Antibody Fv variants against a Prevotellaceae DUF3887 domain-containing protein

The starting design is an antibody Fv modelled with both chains against a DUF3887 domain-containing protein from Prevotellaceae, on a site made of loops, a helix and nearby strands. Structures and effects on binding all come from computer prediction, and none has been measured in the lab. Numbering runs sequentially along each chain.

Target (possibly one domain of the protein): MIELKHKKYIIGIVLFSALFMGCGQDHQARSLIKDFVKSDMSIEDFDILQWSDIQSAHFVSDSIIQVMRQRAVECRQVKPSTKYHQRTDDLKFIHVKYVTHKDTVKQTFYLDDAMTGIVSFKTD

Starting design: VH: EVQLVESGGGLIQPGGSLRLSCAASGLTLSKYQISWVRQAPGKGLEWVSVLVTSGSTYYAGSVKGRFTISRDNSKNTLYLQMNSLRAEDTAVYYCARYDRKHGPDVWGQGTTVTVSS VL: DIQMTQSPSSLSASVGDRVTITCRASQSIGYQLNWYQQKPGKAPKLLIYAASLLFSGVPSRFSGSGSGTDFTLTISSLQPEDFATYYCQQLDSSTSFTFGPGTKVDIK

Target F59 lies among heavy-chain Q33, V50 and Y98 and light-chain L91 and F97. Heavy-chain CDR-H3 reaches target S61 to S63 and the loop carrying R87 and D89. The light chain covers the target helix from S63 to R71, and its D92 forms a salt bridge with target K122.

Heavy-chain K101P leaves predicted affinity about the same. This CDR-H3 lysine hydrogen-bonds to target S63 through its backbone, and proline keeps that bond, so the lysine side chain appears to add little. The substitution is not kept.

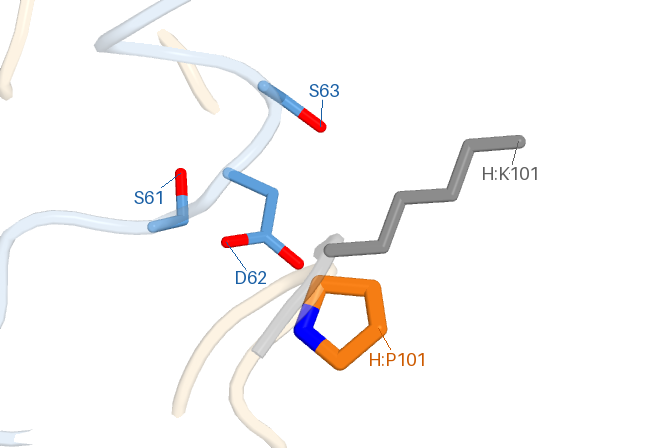
Heavy-chain K101P beside target S61, D62 and S63, with the old side chain gray, the new one orange and target residues blue. Here and below, any dashes link polar atoms that lie close in one sampled model; only those that persist from model to model count as bonds in the text.

With heavy-chain Y98E/R100Y, predicted affinity is much lower. In CDR-H3, Y98 rests against target F59 and hydrogen-bonds to the backbone of S61. R100 forms salt bridges with target D62 and D89 and a backbone hydrogen bond with D62, although it lies near the like-charged R87. The mutant cannot be placed reliably, so its contacts are unknown, but it gives up both a ring and a positive charge.

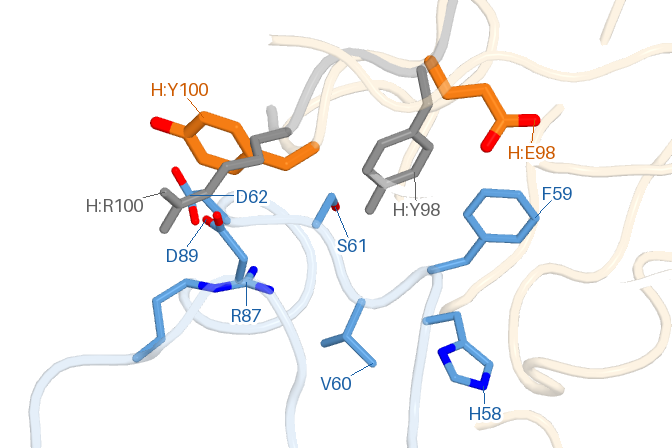
Heavy-chain Y98E/R100Y laid onto the earlier design's pose, with target H58 to D62, R87 and D89.

Heavy-chain Y98E alone is predicted to weaken binding. Again the binding mode is uncertain, but glutamate is probably a poor replacement for a ring against the nonpolar target F59. The drop is smaller than in the double mutant, suggesting that R100Y carries its own cost.

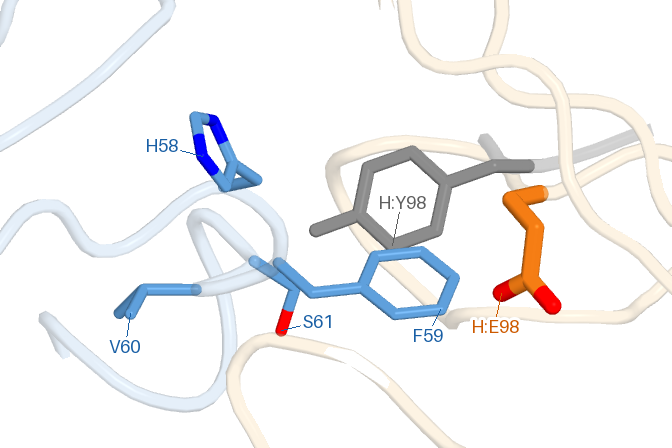
Heavy-chain Y98E with target H58, F59, V60 and S61.

Heavy-chain Y98K also lowers predicted affinity, with no dependable model of the complex. Since both charges fare poorly, the likely problem is trading a ring for a flexible, charged side chain beside target F59.

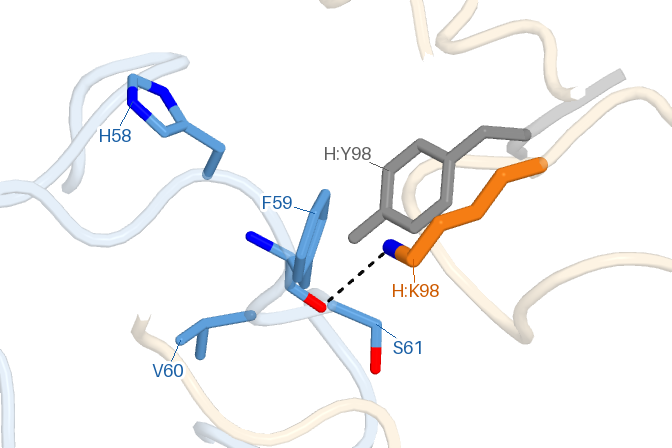
Heavy-chain Y98K with target H58, F59, V60 and S61.

Light-chain S94D, in CDR-L3, is predicted to weaken binding. The serine only grazes target Q55, S56, H58 and F93, and the mutant's placement is unresolved. A larger, charged group may be hard to accommodate there, though no contact shows this.

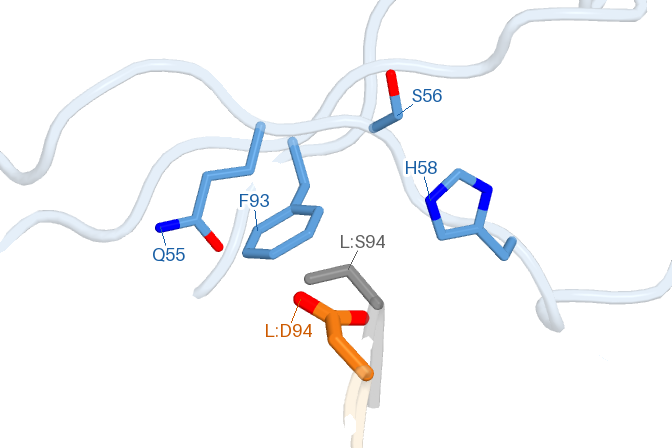
Light-chain S94D with target Q55, S56, H58 and F93.

Predicted affinity is much lower for heavy-chain Y98W/R100Y, which yields no trustworthy pose. Tryptophan retains a ring for target F59 but is bulkier, and tyrosine cannot replace the arginine's salt bridges to target D62 and D89. The two effects cannot be separated, and the starting design remains the best design so far.

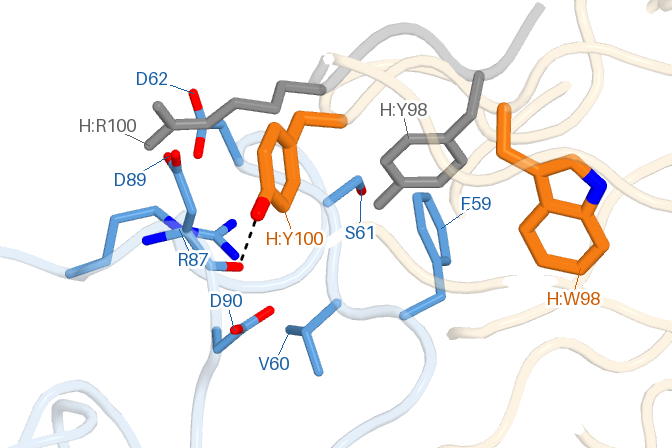
Heavy-chain Y98W/R100Y with target F59 to D62, R87, D89 and D90.

Light-chain Y49I is predicted to strengthen binding. The framework tyrosine leans on target S63, whereas isoleucine only brushes S61 and S63. Meanwhile light-chain L53 gains contact with target S63 and V67, so removing the large ring may let CDR-L2 settle against the helix. Y49I is carried forward.

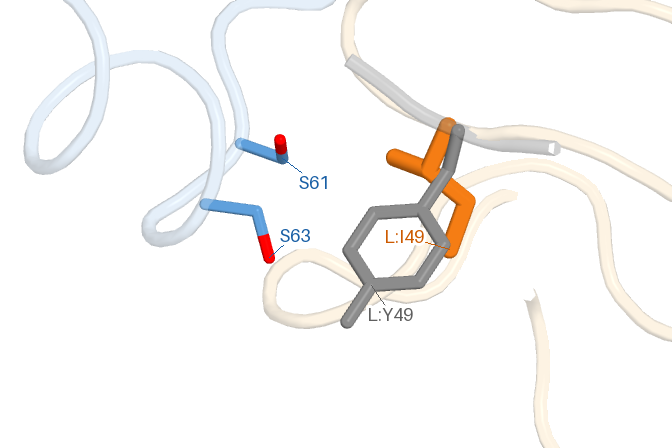
Light-chain Y49I with target S61 and S63.

Adding light-chain L53R/L91M gives lower predicted affinity than the best design so far. L53 lies against target S63 and V67, and L91, in CDR-L3, against F59. The mutant has no reliable pose. Arginine may suit the nonpolar V67 poorly, or methionine may fit F59 less well, but neither is tested alone.

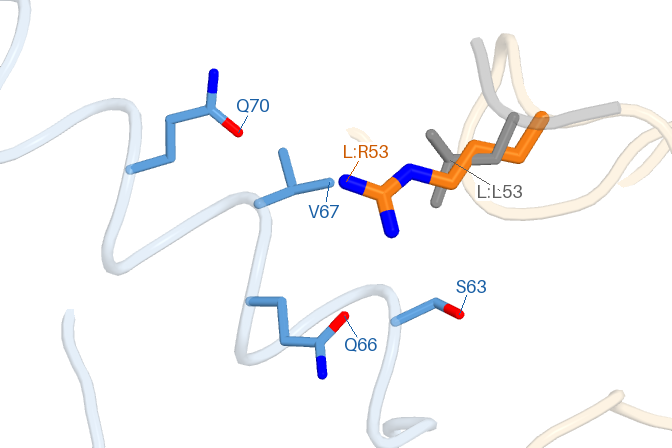
Light-chain L53R with target S63, Q66, V67 and Q70.

Heavy-chain Y98H makes predicted affinity much higher. In the Y49I design, the tyrosine contacts target F59 and hydrogen-bonds to the backbones of F59 and S61. Histidine keeps only the packing with F59, so those bonds appear dispensable. Light-chain Q32 and S94 gain contact with target K122 and Q55 respectively, while light-chain L53 leaves S63. A smaller ring may let the Fv seat better, although the contacts do not fully explain so large a gain. This mutant becomes the best design so far.

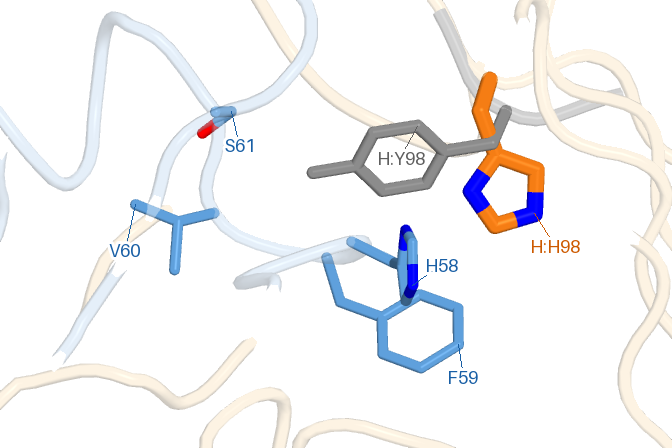
Heavy-chain Y98H with target H58, F59, V60 and S61.

Heavy-chain H98F together with light-chain F97W is predicted to strengthen binding further. The new phenylalanine touches target S61 as well as F59, and the tryptophan in CDR-L3 keeps its predecessor's contact with F59. Light-chain S94 loses target Q55. A snugger aromatic enclosure of F59 is a plausible reason, but neither substitution can be credited alone. Both are carried forward.

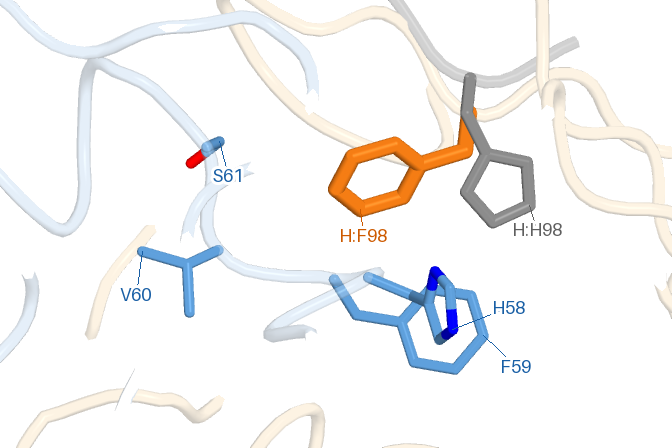
Heavy-chain H98F with target H58, F59, V60 and S61.

Light-chain D92L/S93P lowers predicted affinity sharply. Leucine gives up the salt bridge to target K122 and scarcely reaches F59. Proline, replacing a serine with almost no contact, meets target A57, F93 and Y110, but light-chain S28 and Q32 lose target D124 and K122 respectively. The new packing apparently does not repay these losses, and proline may also reshape CDR-L3.

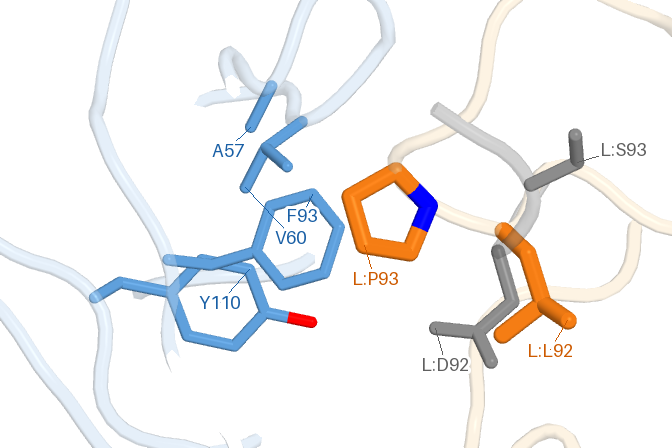
Light-chain D92L/S93P with target A57, V60, F93 and Y110, the old binder laid onto the new pose.

For light-chain L53W, predicted affinity is lower. Leucine sits against target S63 and V67 in the best design so far, while tryptophan contacts Q66 and V67. The larger ring seems to fit this stretch of helix less well than a compact aliphatic side chain.

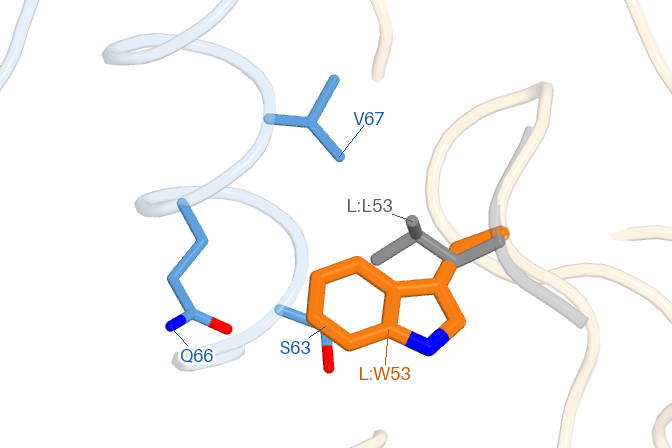
Light-chain L53W with target S63, Q66 and V67.

Light-chain Y31E makes no clear difference to predicted affinity. The CDR-L1 tyrosine lies across target V67, M68 and R71. Glutamate loses M68 but keeps the others and forms a salt bridge with R71, while light-chain Q32 loses target K122. The charge pair may roughly offset the lost packing, and the substitution is not kept.

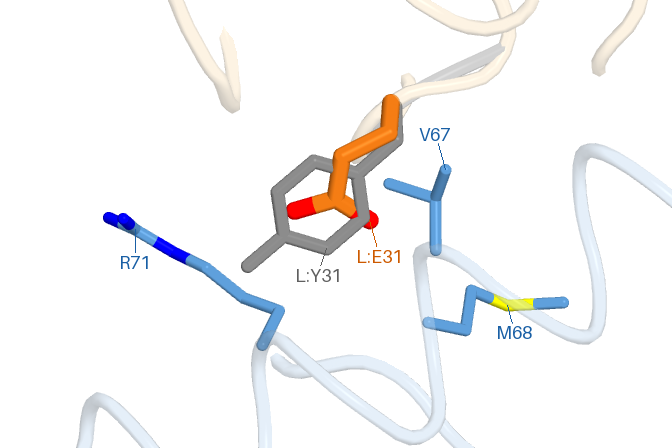
Light-chain Y31E with target V67, M68 and R71.

Heavy-chain Q33W is predicted to weaken binding greatly. This CDR-H1 glutamine hydrogen-bonds to the backbone of target H58 and contacts H58 and F59, whereas tryptophan retains only F59. The Fv shifts: heavy-chain Y58 gains target F59, but heavy-chain V52 loses H58 and heavy-chain F98 loses F59 and S61. The bulky ring probably crowds the pocket as well as costing the hydrogen bond.

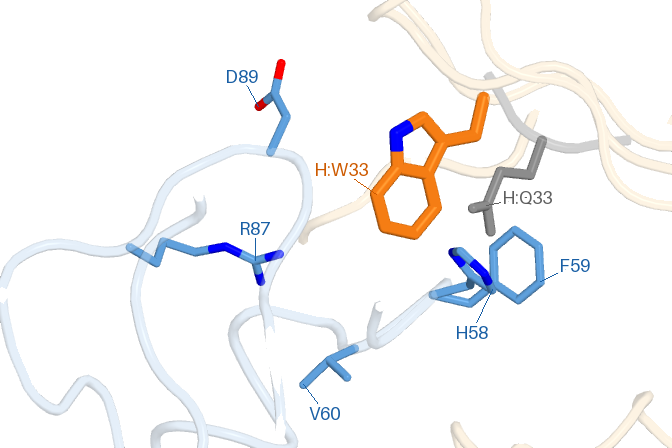
Heavy-chain Q33W with target H58, F59, V60, R87 and D89.

Light-chain Y31K/A50N gives much lower predicted affinity. Lysine keeps target V67 but loses M68 and R71, possibly through repulsion from the arginine. Asparagine, in CDR-L2, keeps the alanine's contact with target I64, loses V67 and hydrogen-bonds to S63. The Fv moves, bringing light-chain S94 to target A57 and H58 and heavy-chain F98 to V60. However, heavy-chain Q33 loses its hold on H58, and heavy-chain K101 loses its bond to the S63 backbone. Either substitution could drive the shift.

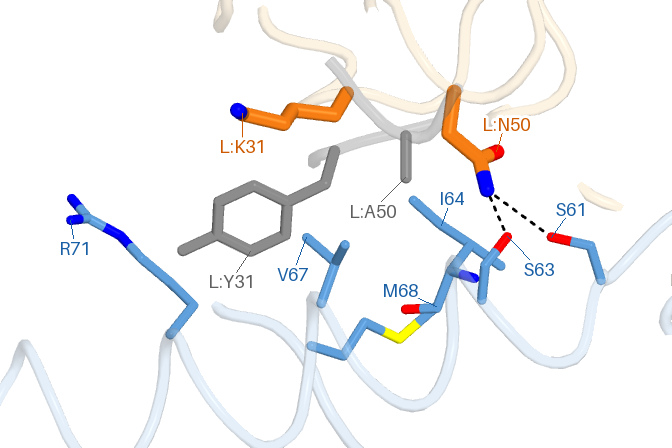
Light-chain Y31K/A50N with target S61, S63, I64, V67, M68 and R71.

The best design overall carries heavy-chain Y98F and light-chain Y49I/F97W. Its interface is modelled with confidence, and its predicted affinity is much higher than the starting design's.

Final design: VH: EVQLVESGGGLIQPGGSLRLSCAASGLTLSKYQISWVRQAPGKGLEWVSVLVTSGSTYYAGSVKGRFTISRDNSKNTLYLQMNSLRAEDTAVYYCARFDRKHGPDVWGQGTTVTVSS VL: DIQMTQSPSSLSASVGDRVTITCRASQSIGYQLNWYQQKPGKAPKLLIIAASLLFSGVPSRFSGSGSGTDFTLTISSLQPEDFATYYCQQLDSSTSWTFGPGTKVDIK

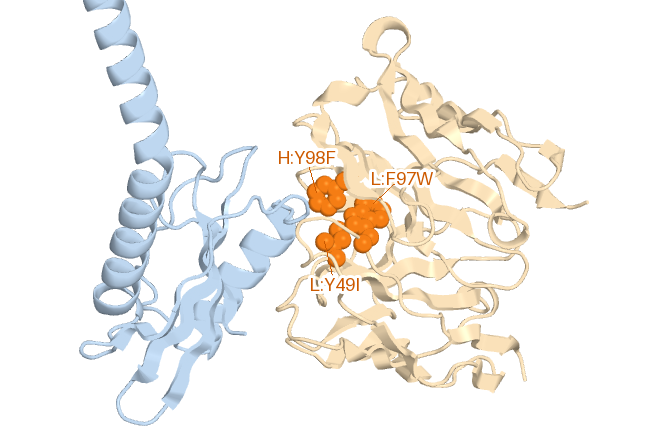
The whole final complex, with the target pale blue, the binder pale orange and side chains that differ from the start as orange spheres.

The predictions favor a binder that encloses target F59 closely. Heavy-chain 98 does best with a ring smaller than tyrosine, either histidine or phenylalanine, the latter tested only with tryptophan at light-chain 97. They also favor keeping heavy-chain Q33 for the target H58 backbone, heavy-chain R100 for target D62 and D89, and light-chain D92 for target K122, though the last two were changed only in double mutants.

Along the target helix, the predictions favor modest nonpolar side chains: isoleucine at light-chain 49, leucine at 53 and, less certainly, alanine at 50. Light-chain 31 accepts tyrosine or glutamate opposite target R71, and heavy-chain 101 accepts lysine or proline. They disfavor glutamate or lysine at heavy-chain 98, aspartate at light-chain 94, and tryptophan at heavy-chain 33 or light-chain 53.